# Mutating a minibinder against an ArsR family regulator

The surface we are covering is a mostly helical patch on an ArsR family transcriptional regulator from Alphaproteobacteria. It has leucines, isoleucines and phenylalanines, with charged side chains among them. Our binder is a 78-residue helical miniprotein.

Here is the target: MSASSELESGQLPRQLAEDIVYDDNSSAADALPNSAEVAKPINVEEATLFLRALSNENRLALLTLLQAGEQPVTALADQLNLRQPAVSQQLGRLREANLVEYRREGKTVFYRLASNRVREFLPLIKDHFTRQD

And here is the starting binder: SEEEAAEQEEKNAKILKRLVRLMMKLEGIEMDEYAKKFLRRVDESKSVSEILEMFKEFLREEAEGDEDFDEFIRSLRQ

This is the structural model for those sequences.
């Protein structure tokens, strides 16, 4: 399970292997043939850390809200009916896992999704949980 | 309280059990007797840490000898 870091050039999960920047310095005439498909490695440590970060209902809810775009901590807390310190603590755990990042604008801190993997995986999680209890 | 913490851990473990199944499906892991036995052990656990360790061990057997694994780990550090 490897995802390209070029989210803005990627569109859908099935385009992971085709995340090649078009107007780059590439020479199309020198492109290697893709005659051998290399089996994608299973990254055990990353998968484990990723699943640990996702194994909390409040953290999943936060990530789902952030799919719509960056938001300040106060808005996230309001939407989840949680106290701001509790939300800040969970956002910190997500940041330590490199799943979210923040920026400051004046006195306000905004959080956003940082990982292409989480952006691609969340829709699959939502679909999976909806079909099963 | 300790009871509330245990209930939250069990809830988190339930989420993780579903995520493990999804991950196995996405990775194309065959549902053979070994995988079925693994999932039965997973279903009996109420501990996030225990399930993660079992899944880590399970995945290592699937990825044994993969050189890209070490390279990817190094890339996560920088």
């Amino acid at each position: 399970m490897s995802a390209s870091s070029e989210l803005e050039s990627g569109q859908l999960p099935r385009q992971l292997a085709e995340d090649i920047v078009y107007d780059d310095n590439s020479s199309a005439a020198d492109a290697l043939p893709n005659s051998a498909e290399v089996a994608k490695p299973i990254n055990v440590e990353e998968a484990t850390l990723f699943l640990r970060a996702l194994s909390n209902e409040n953290r999943l809810a936060l990530l789902t809200l952030l799919q719509a775009g960056e938001q300040p901590v106060t808005a996230l807390a309001d939407q989840l009916n949680l106290r701001q310190p509790a939300v800040s603590q969970q956002l910190g755990r997500l940041r330590e896992a490199n799943l979210v990042e923040y920026r400051r604008e004046g006195k306000t801190v905004f959080y956003r999704l940082a990982s292409n993997r989480v952006r691609e995986f969340l829709p699959l999680i939502k679909d999976h949980f909806t079909r099963q209890d | 309280s300790e009871e509330e913490a245990a209930e939250q851990e069990e809830k988190n473990a339930k989420i993780l059990k579903r995520l493990v199944r999804l991950m196995m499906k996405l990775e194309g892991i065959e549902m053979d007797e070994y995988a079925k036995k693994f999932l039965r052990r997973v279903d009996e656990s109420k501990s996030v840490s225990e399930i993660l360790e079992m899944f880590k061990e399970f995945l290592r057997e699937e990825a044994e000898g993969d050189e890209d694994f070490d390279e990817f780990i190094r890339s996560l550090r920088q």

Nobody has measured affinity here: every structure and outcome I describe is a computed prediction. Each mutation is made on the binder and compared with the best design so far.

## Trial 1: Leu16Phe

We begin in the binder's first helix, where Leu16 rests against target Leu51. Introducing Leu16Phe is predicted to lower binding sharply. No reliable pose emerges, perhaps because a rigid ring does not fit the space that leucine fills.

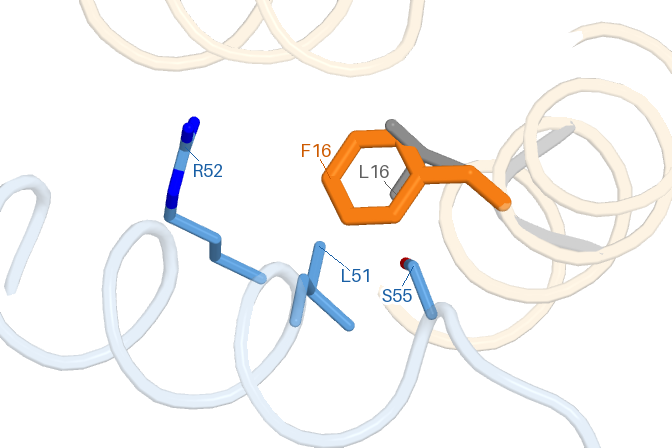
Leu16Phe near target Leu51, Arg52 and Ser55, with the old side chain gray, the new one orange and target residues blue. Dashes in these pictures mark polar contacts in a single prediction; the text follows the consensus of the predictions, so the two can differ.

## Trial 2: Leu16Met

Next, the same leucine against target Leu51 becomes a flexible methionine. Predicted affinity is badly compromised, and again the pose is uncertain. Both replacements are hydrophobic, so I infer that this spot needs leucine's branched shape as well as its greasiness.

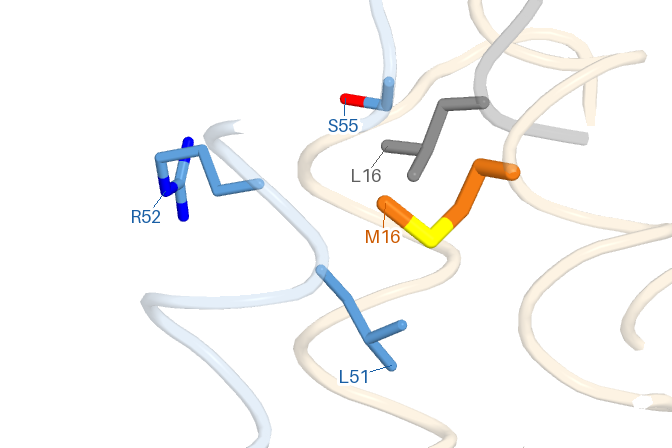
Leu16Met near target Leu51, Arg52 and Ser55.

## Trial 3: Phe55Met

Binder Phe55 reaches target Leu51 from the third helix. For modelled binding, Phe55Met is very harmful. We get no trustworthy complex to inspect, but a slim chain probably cannot replace the ring's broad packing surface.

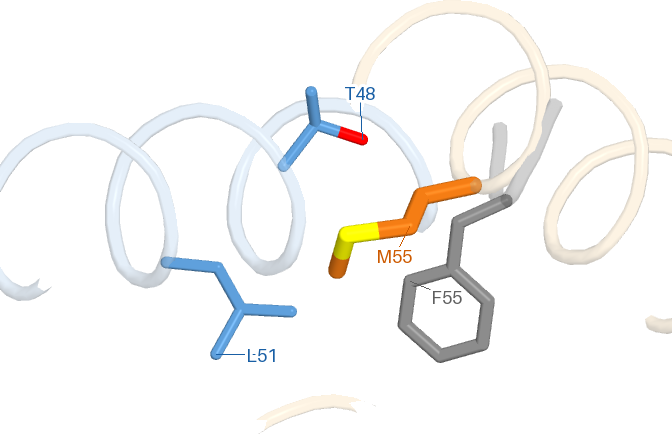
Phe55Met near target Thr48 and Leu51.

## Trial 4: Leu22Arg

Binder Leu22 nestles among target Phe121, Leu124, Ile125 and His128. I'd call Leu22Arg a heavy loser for predicted binding. The binder cannot be placed with confidence, plausibly because burying a charge in this largely nonpolar patch is costly.

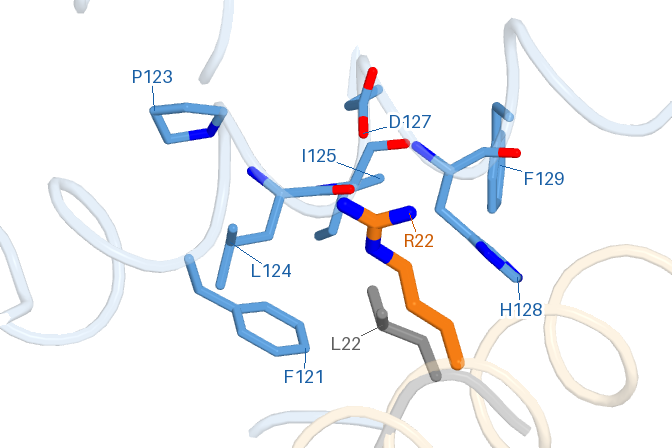
Leu22Arg near target Phe121, Leu124, Ile125, His128 and their neighbors.

## Trial 5: Ser49Trp

Binder Ser49, in the third helix, just grazes target Arg52. The Ser49Trp variant shows far poorer computed binding. No convincing pose appears, and I suspect the bulky indole crowds this spot. We still have the starting design.

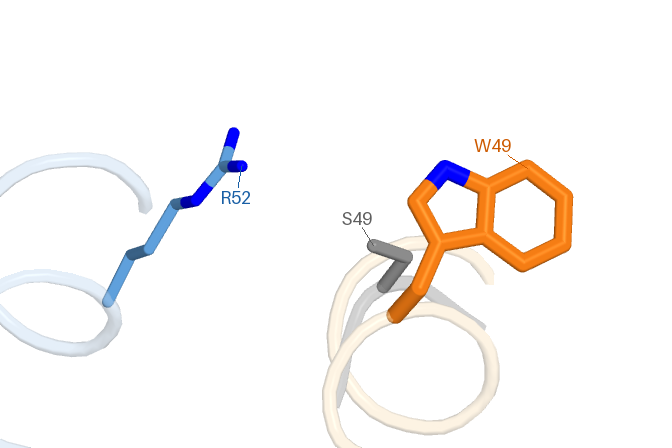
Ser49Trp beside target Arg52.

## Trial 6: Glu27Ala

Binder Glu27, in the first helix, only brushes target Ile42. With Glu27Ala, predicted affinity improves over the best design so far, and we carry it forward.

The alanine has no lasting contact, but the pose shifts. Binder Ile15 picks up target Ser55 and binder Ile73 picks up target Ile42, while binder Phe72 leaves target Asn43. Removing a charge beside a hydrophobic residue may let the partners settle together.

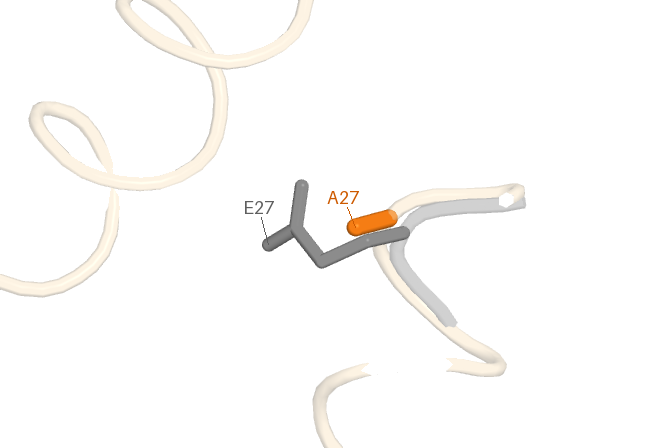
Glu27Ala, with no target residue close enough to draw.

## Trial 7: Ser49Asp

In this new pose, binder Ser49 hydrogen-bonds to target Arg52. Introducing Ser49Asp is expected to raise binding, so it joins Glu27Ala.

The aspartate forms a salt bridge with Arg52. As the pose adjusts, binder Phe69 meets target Ile42 and binder Arg77 meets target Glu120, though binder Ile15 loses target Phe129. A compact, complementary charge seems to suit a place where tryptophan's bulk does not.

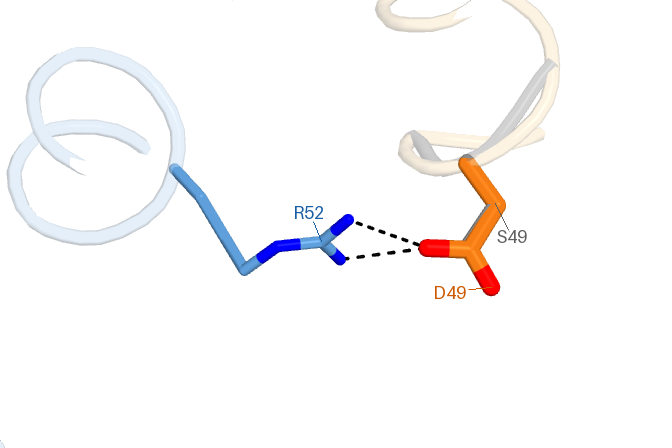
Ser49Asp beside target Arg52.

## Trial 8: Lys36Arg

Binder Lys36, in the second helix, has no persistent target contact. For Lys36Arg, predicted affinity is essentially unaltered, and we keep lysine. The pose shifts, but arginine finds no partner either, as we might expect for a like-for-like swap away from the interface.

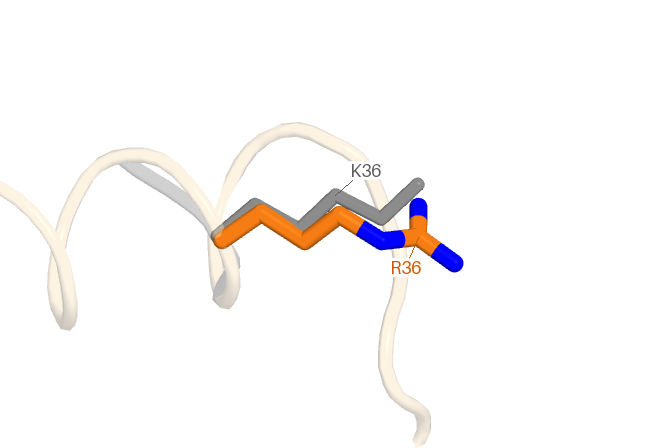
Lys36Arg, with no target residue within drawing range.

## Trial 9: Lys37Glu

Its neighbor, binder Lys37, also stays clear of the target. For computed binding, the Lys37Glu charge reversal is inconsequential, and we leave it behind. The glutamate engages nothing, which probably explains the tolerance. A shifted pose brings binder Ile15 back to target Phe129 and lets binder Arg18 hydrogen-bond with target His128, to no net benefit.

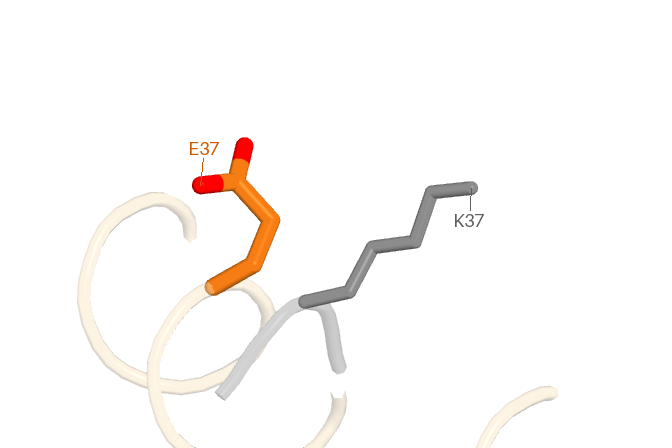
Lys37Glu, with no target residue near enough to show.

## Trial 10: Phe72Glu

Binder Phe72, in the fourth helix, now has no regular hold on the target. I'd call Phe72Glu neutral for predicted binding, and it is not kept. Glutamate makes no steady contact either, but the binder adopts a different pose, so I hesitate to call the ring dispensable.

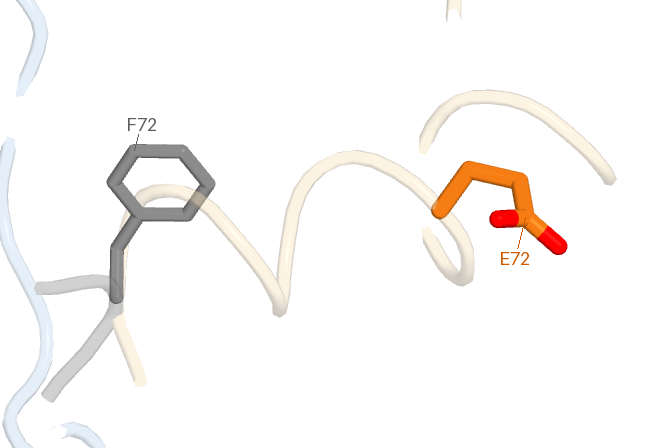
Phe72Glu, with no target residue close enough to draw.

## Trial 11: Leu59Ala

Binder Leu59, in the third helix, leans on target Val44. The Leu59Ala variant shows about the same modelled binding, and leucine stays. Alanine still reaches Val44, but in a different pose, and that rearrangement may compensate for the smaller side chain.

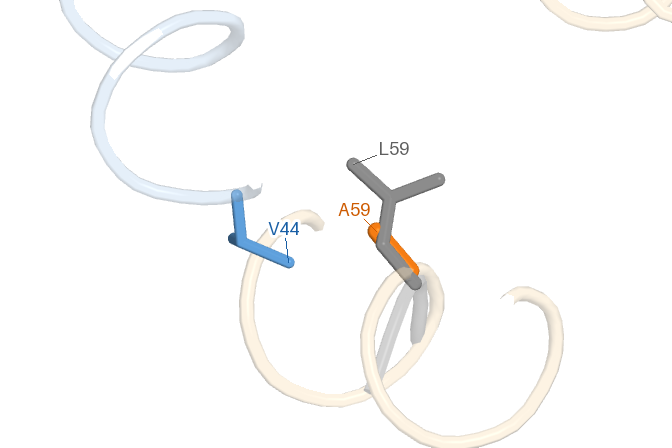
Leu59Ala beside target Val44.

## Trial 12: Phe72Leu

We return to the unengaged binder Phe72, this time with a hydrophobic replacement. Phe72Leu retains the predicted affinity of the best design so far, without displacing it. Leucine forms no stable contact; in a shifted pose, binder Ile73 gains target Phe121 and binder Arg77 loses target Glu120. At this stage, position 72 seems to contribute little directly.

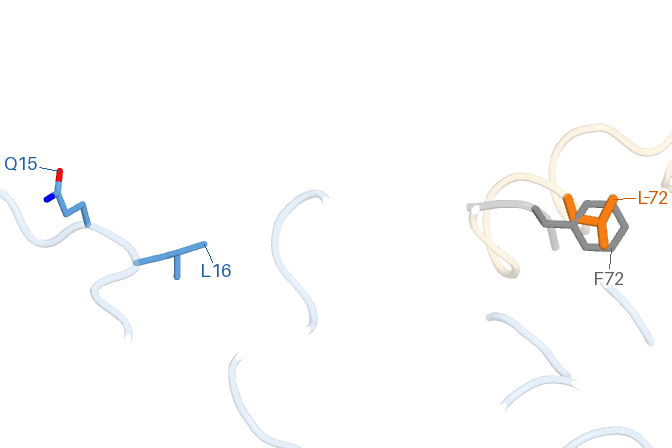
Phe72Leu near the target's Gln15 and Leu16.

## Trial 13: Glu64Trp

Binder Glu64 lies in the loop after the third helix, without a consistent target partner. Introducing Glu64Trp is predicted to leave binding intact, and we pass on it.

The tryptophan only skims target Pro41 and Val44, probably burying little surface. The pose shifts, giving binder Lys11 a salt bridge with target Glu57 but putting binder Asp68 near the like charge of target Glu46. Those effects may cancel.

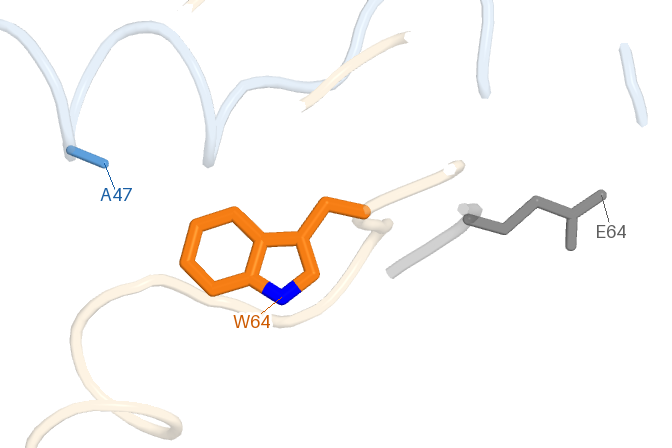
Glu64Trp near target Ala47.

## Trial 14: Asp70Glu

Binder Asp70, in the fourth helix, forms a salt bridge with target Arg117. With Asp70Glu, computed affinity is roughly unaltered, so aspartate stays. The longer side chain gives up the bridge and merely grazes target Pro41. The pose moves, with binder Leu22 gaining target Leu124 and binder Arg77 losing target Glu120. Apparently that bridge is not essential here.

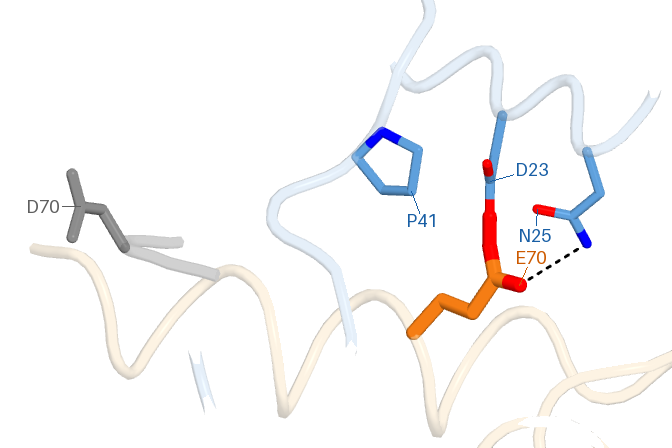
Asp70Glu near target Asp23, Asn25 and Pro41.

## Trial 15: Leu19Ala

Back in the first helix, binder Leu19 sits among target Leu51, Leu54, Ile125 and Phe129. For predicted binding, Leu19Ala is harmful, and we discard it.

Alanine scarcely reaches target Leu51 and Phe121. The pose shifts, and although binder Met23 gains target Phe50, binder Asn12 and Ile15 lose their links to target Asn56. The likely cost is an underfilled hydrophobic pocket.

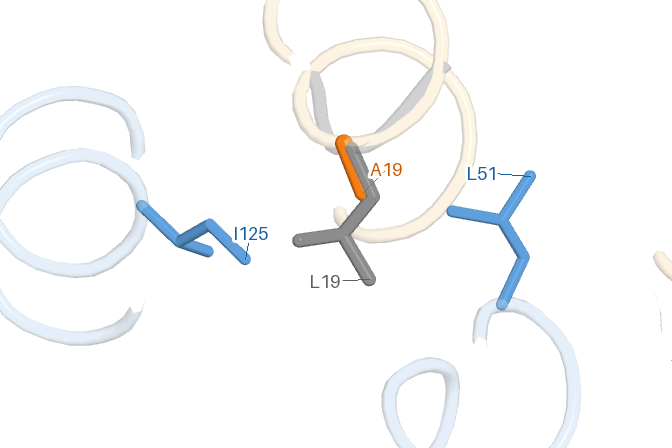
Leu19Ala near target Leu51 and Ile125.

## Trial 16: Glu62Arg

Binder Glu62, late in the third helix, makes no sustained target contact. I'd call Glu62Arg a winner for modelled binding, and it joins Glu27Ala + Ser49Asp.

The arginine has no steady partner either, but the pose shifts. Binder Lys25 meets target Leu32, binder Ala27 forms a backbone hydrogen bond with target Lys40, and binder Leu59 gains target Ile42. Meanwhile, binder Leu19 loses target Leu51 and Phe129, and binder Phe69 loses Ile42. The contacts don't explain why this charge reversal helps.

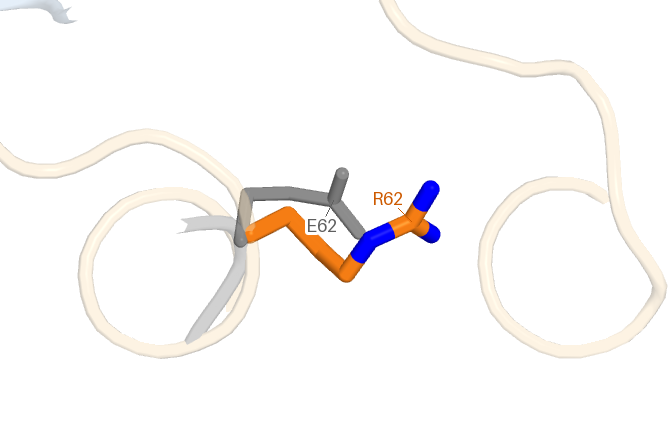
Glu62Arg, with no target residue within drawing range.

## Trial 17: Gly65Trp

Binder Gly65, in the following loop, makes a backbone-to-backbone hydrogen bond with target Ile42. The Gly65Trp variant shows poorer predicted binding and is dropped.

The bond disappears, and tryptophan only brushes target Ile42, Asn43 and Val44. In the shifted pose, binder Ile15 and Arg18 also come away from target Ile20. Glycine's small size and flexibility probably allow the close backbone approach.

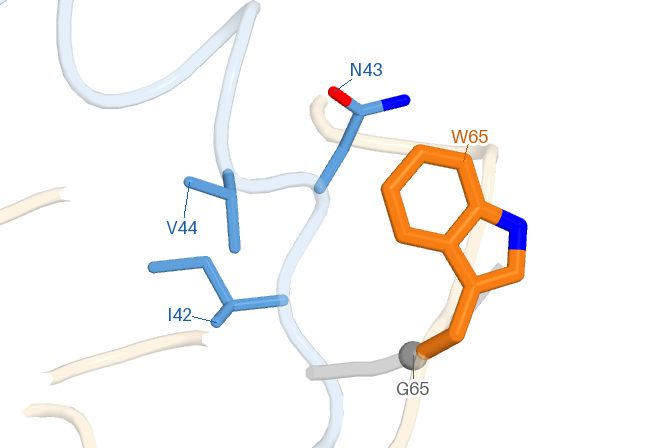
Gly65Trp near target Ile42, Asn43 and Val44.

## Trial 18: Leu59Val

Binder Leu59 now spans target Ile42 and Val44. With Leu59Val, computed affinity falls below that of the best design so far, so we keep leucine.

Valine holds only Val44, and the pose shifts, separating binder Ile15 from target Ile20 and Val21. Why should shortening matter when alanine was tolerated? That trial came before Leu59 reached Ile42, so there may now be more to lose. Valine also suits helices less well than alanine does.

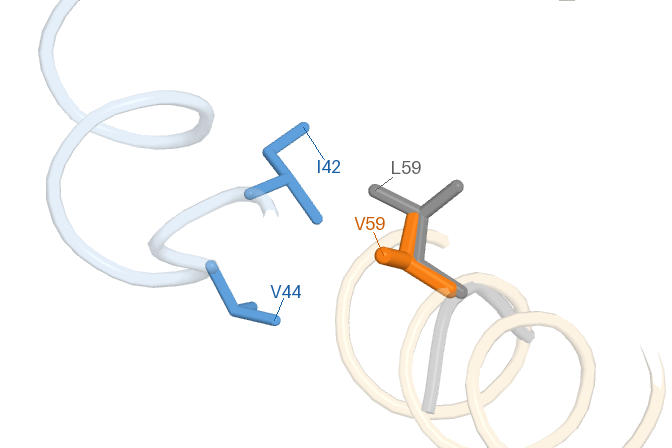
Leu59Val near target Ile42 and Val44.

## The complex as a whole

The best design overall is Glu27Ala + Ser49Asp + Glu62Arg. It is predicted to bind far better than the start, with a confidently modelled interface.

Here is its sequence: SEEEAAEQEEKNAKILKRLVRLMMKLAGIEMDEYAKKFLRRVDESKSVDEILEMFKEFLRERAEGDEDFDEFIRSLRQ

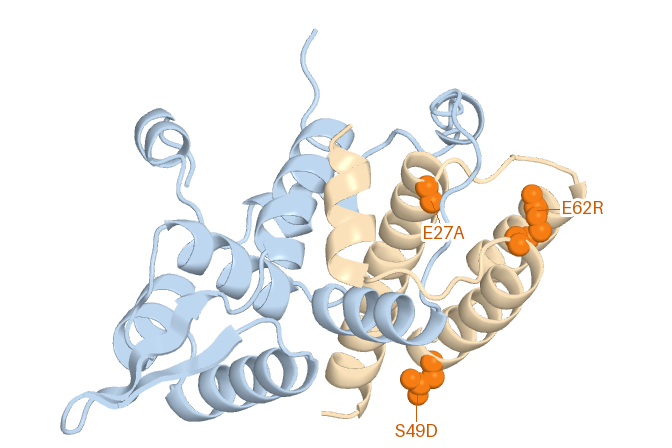
The whole final complex, with the target pale blue, the binder pale orange and side chains that differ from the start as orange spheres.

## What this target wants

The predictions favor a closely fitted hydrophobic core. On the binder, that means Leu16 and Phe55 against target Leu51, Leu19 against target Leu54 and Ile125, and Leu22 against target Ile125 and His128. Binder Phe69 and Ile73 extend the packing onto target Phe50, though neither is tested here.

Around that core, they favor a small acid at binder position 49, facing target Arg52. Beside target Ile42, they prefer leucine at binder position 59 and glycine at 65. Alanine at binder position 27 and arginine at 62 also help, apparently indirectly.

What should we avoid? The predictions argue against reshaping or shrinking the core side chains, putting a charge at binder position 22, and adding bulk at 49 or 65. Binder positions 36, 37, 64, 70 and 72 tolerate the mutations tried, but the pose has since moved: binder Phe72, for example, now lies against target Lys40 and Ile42, so its tolerance would need checking again.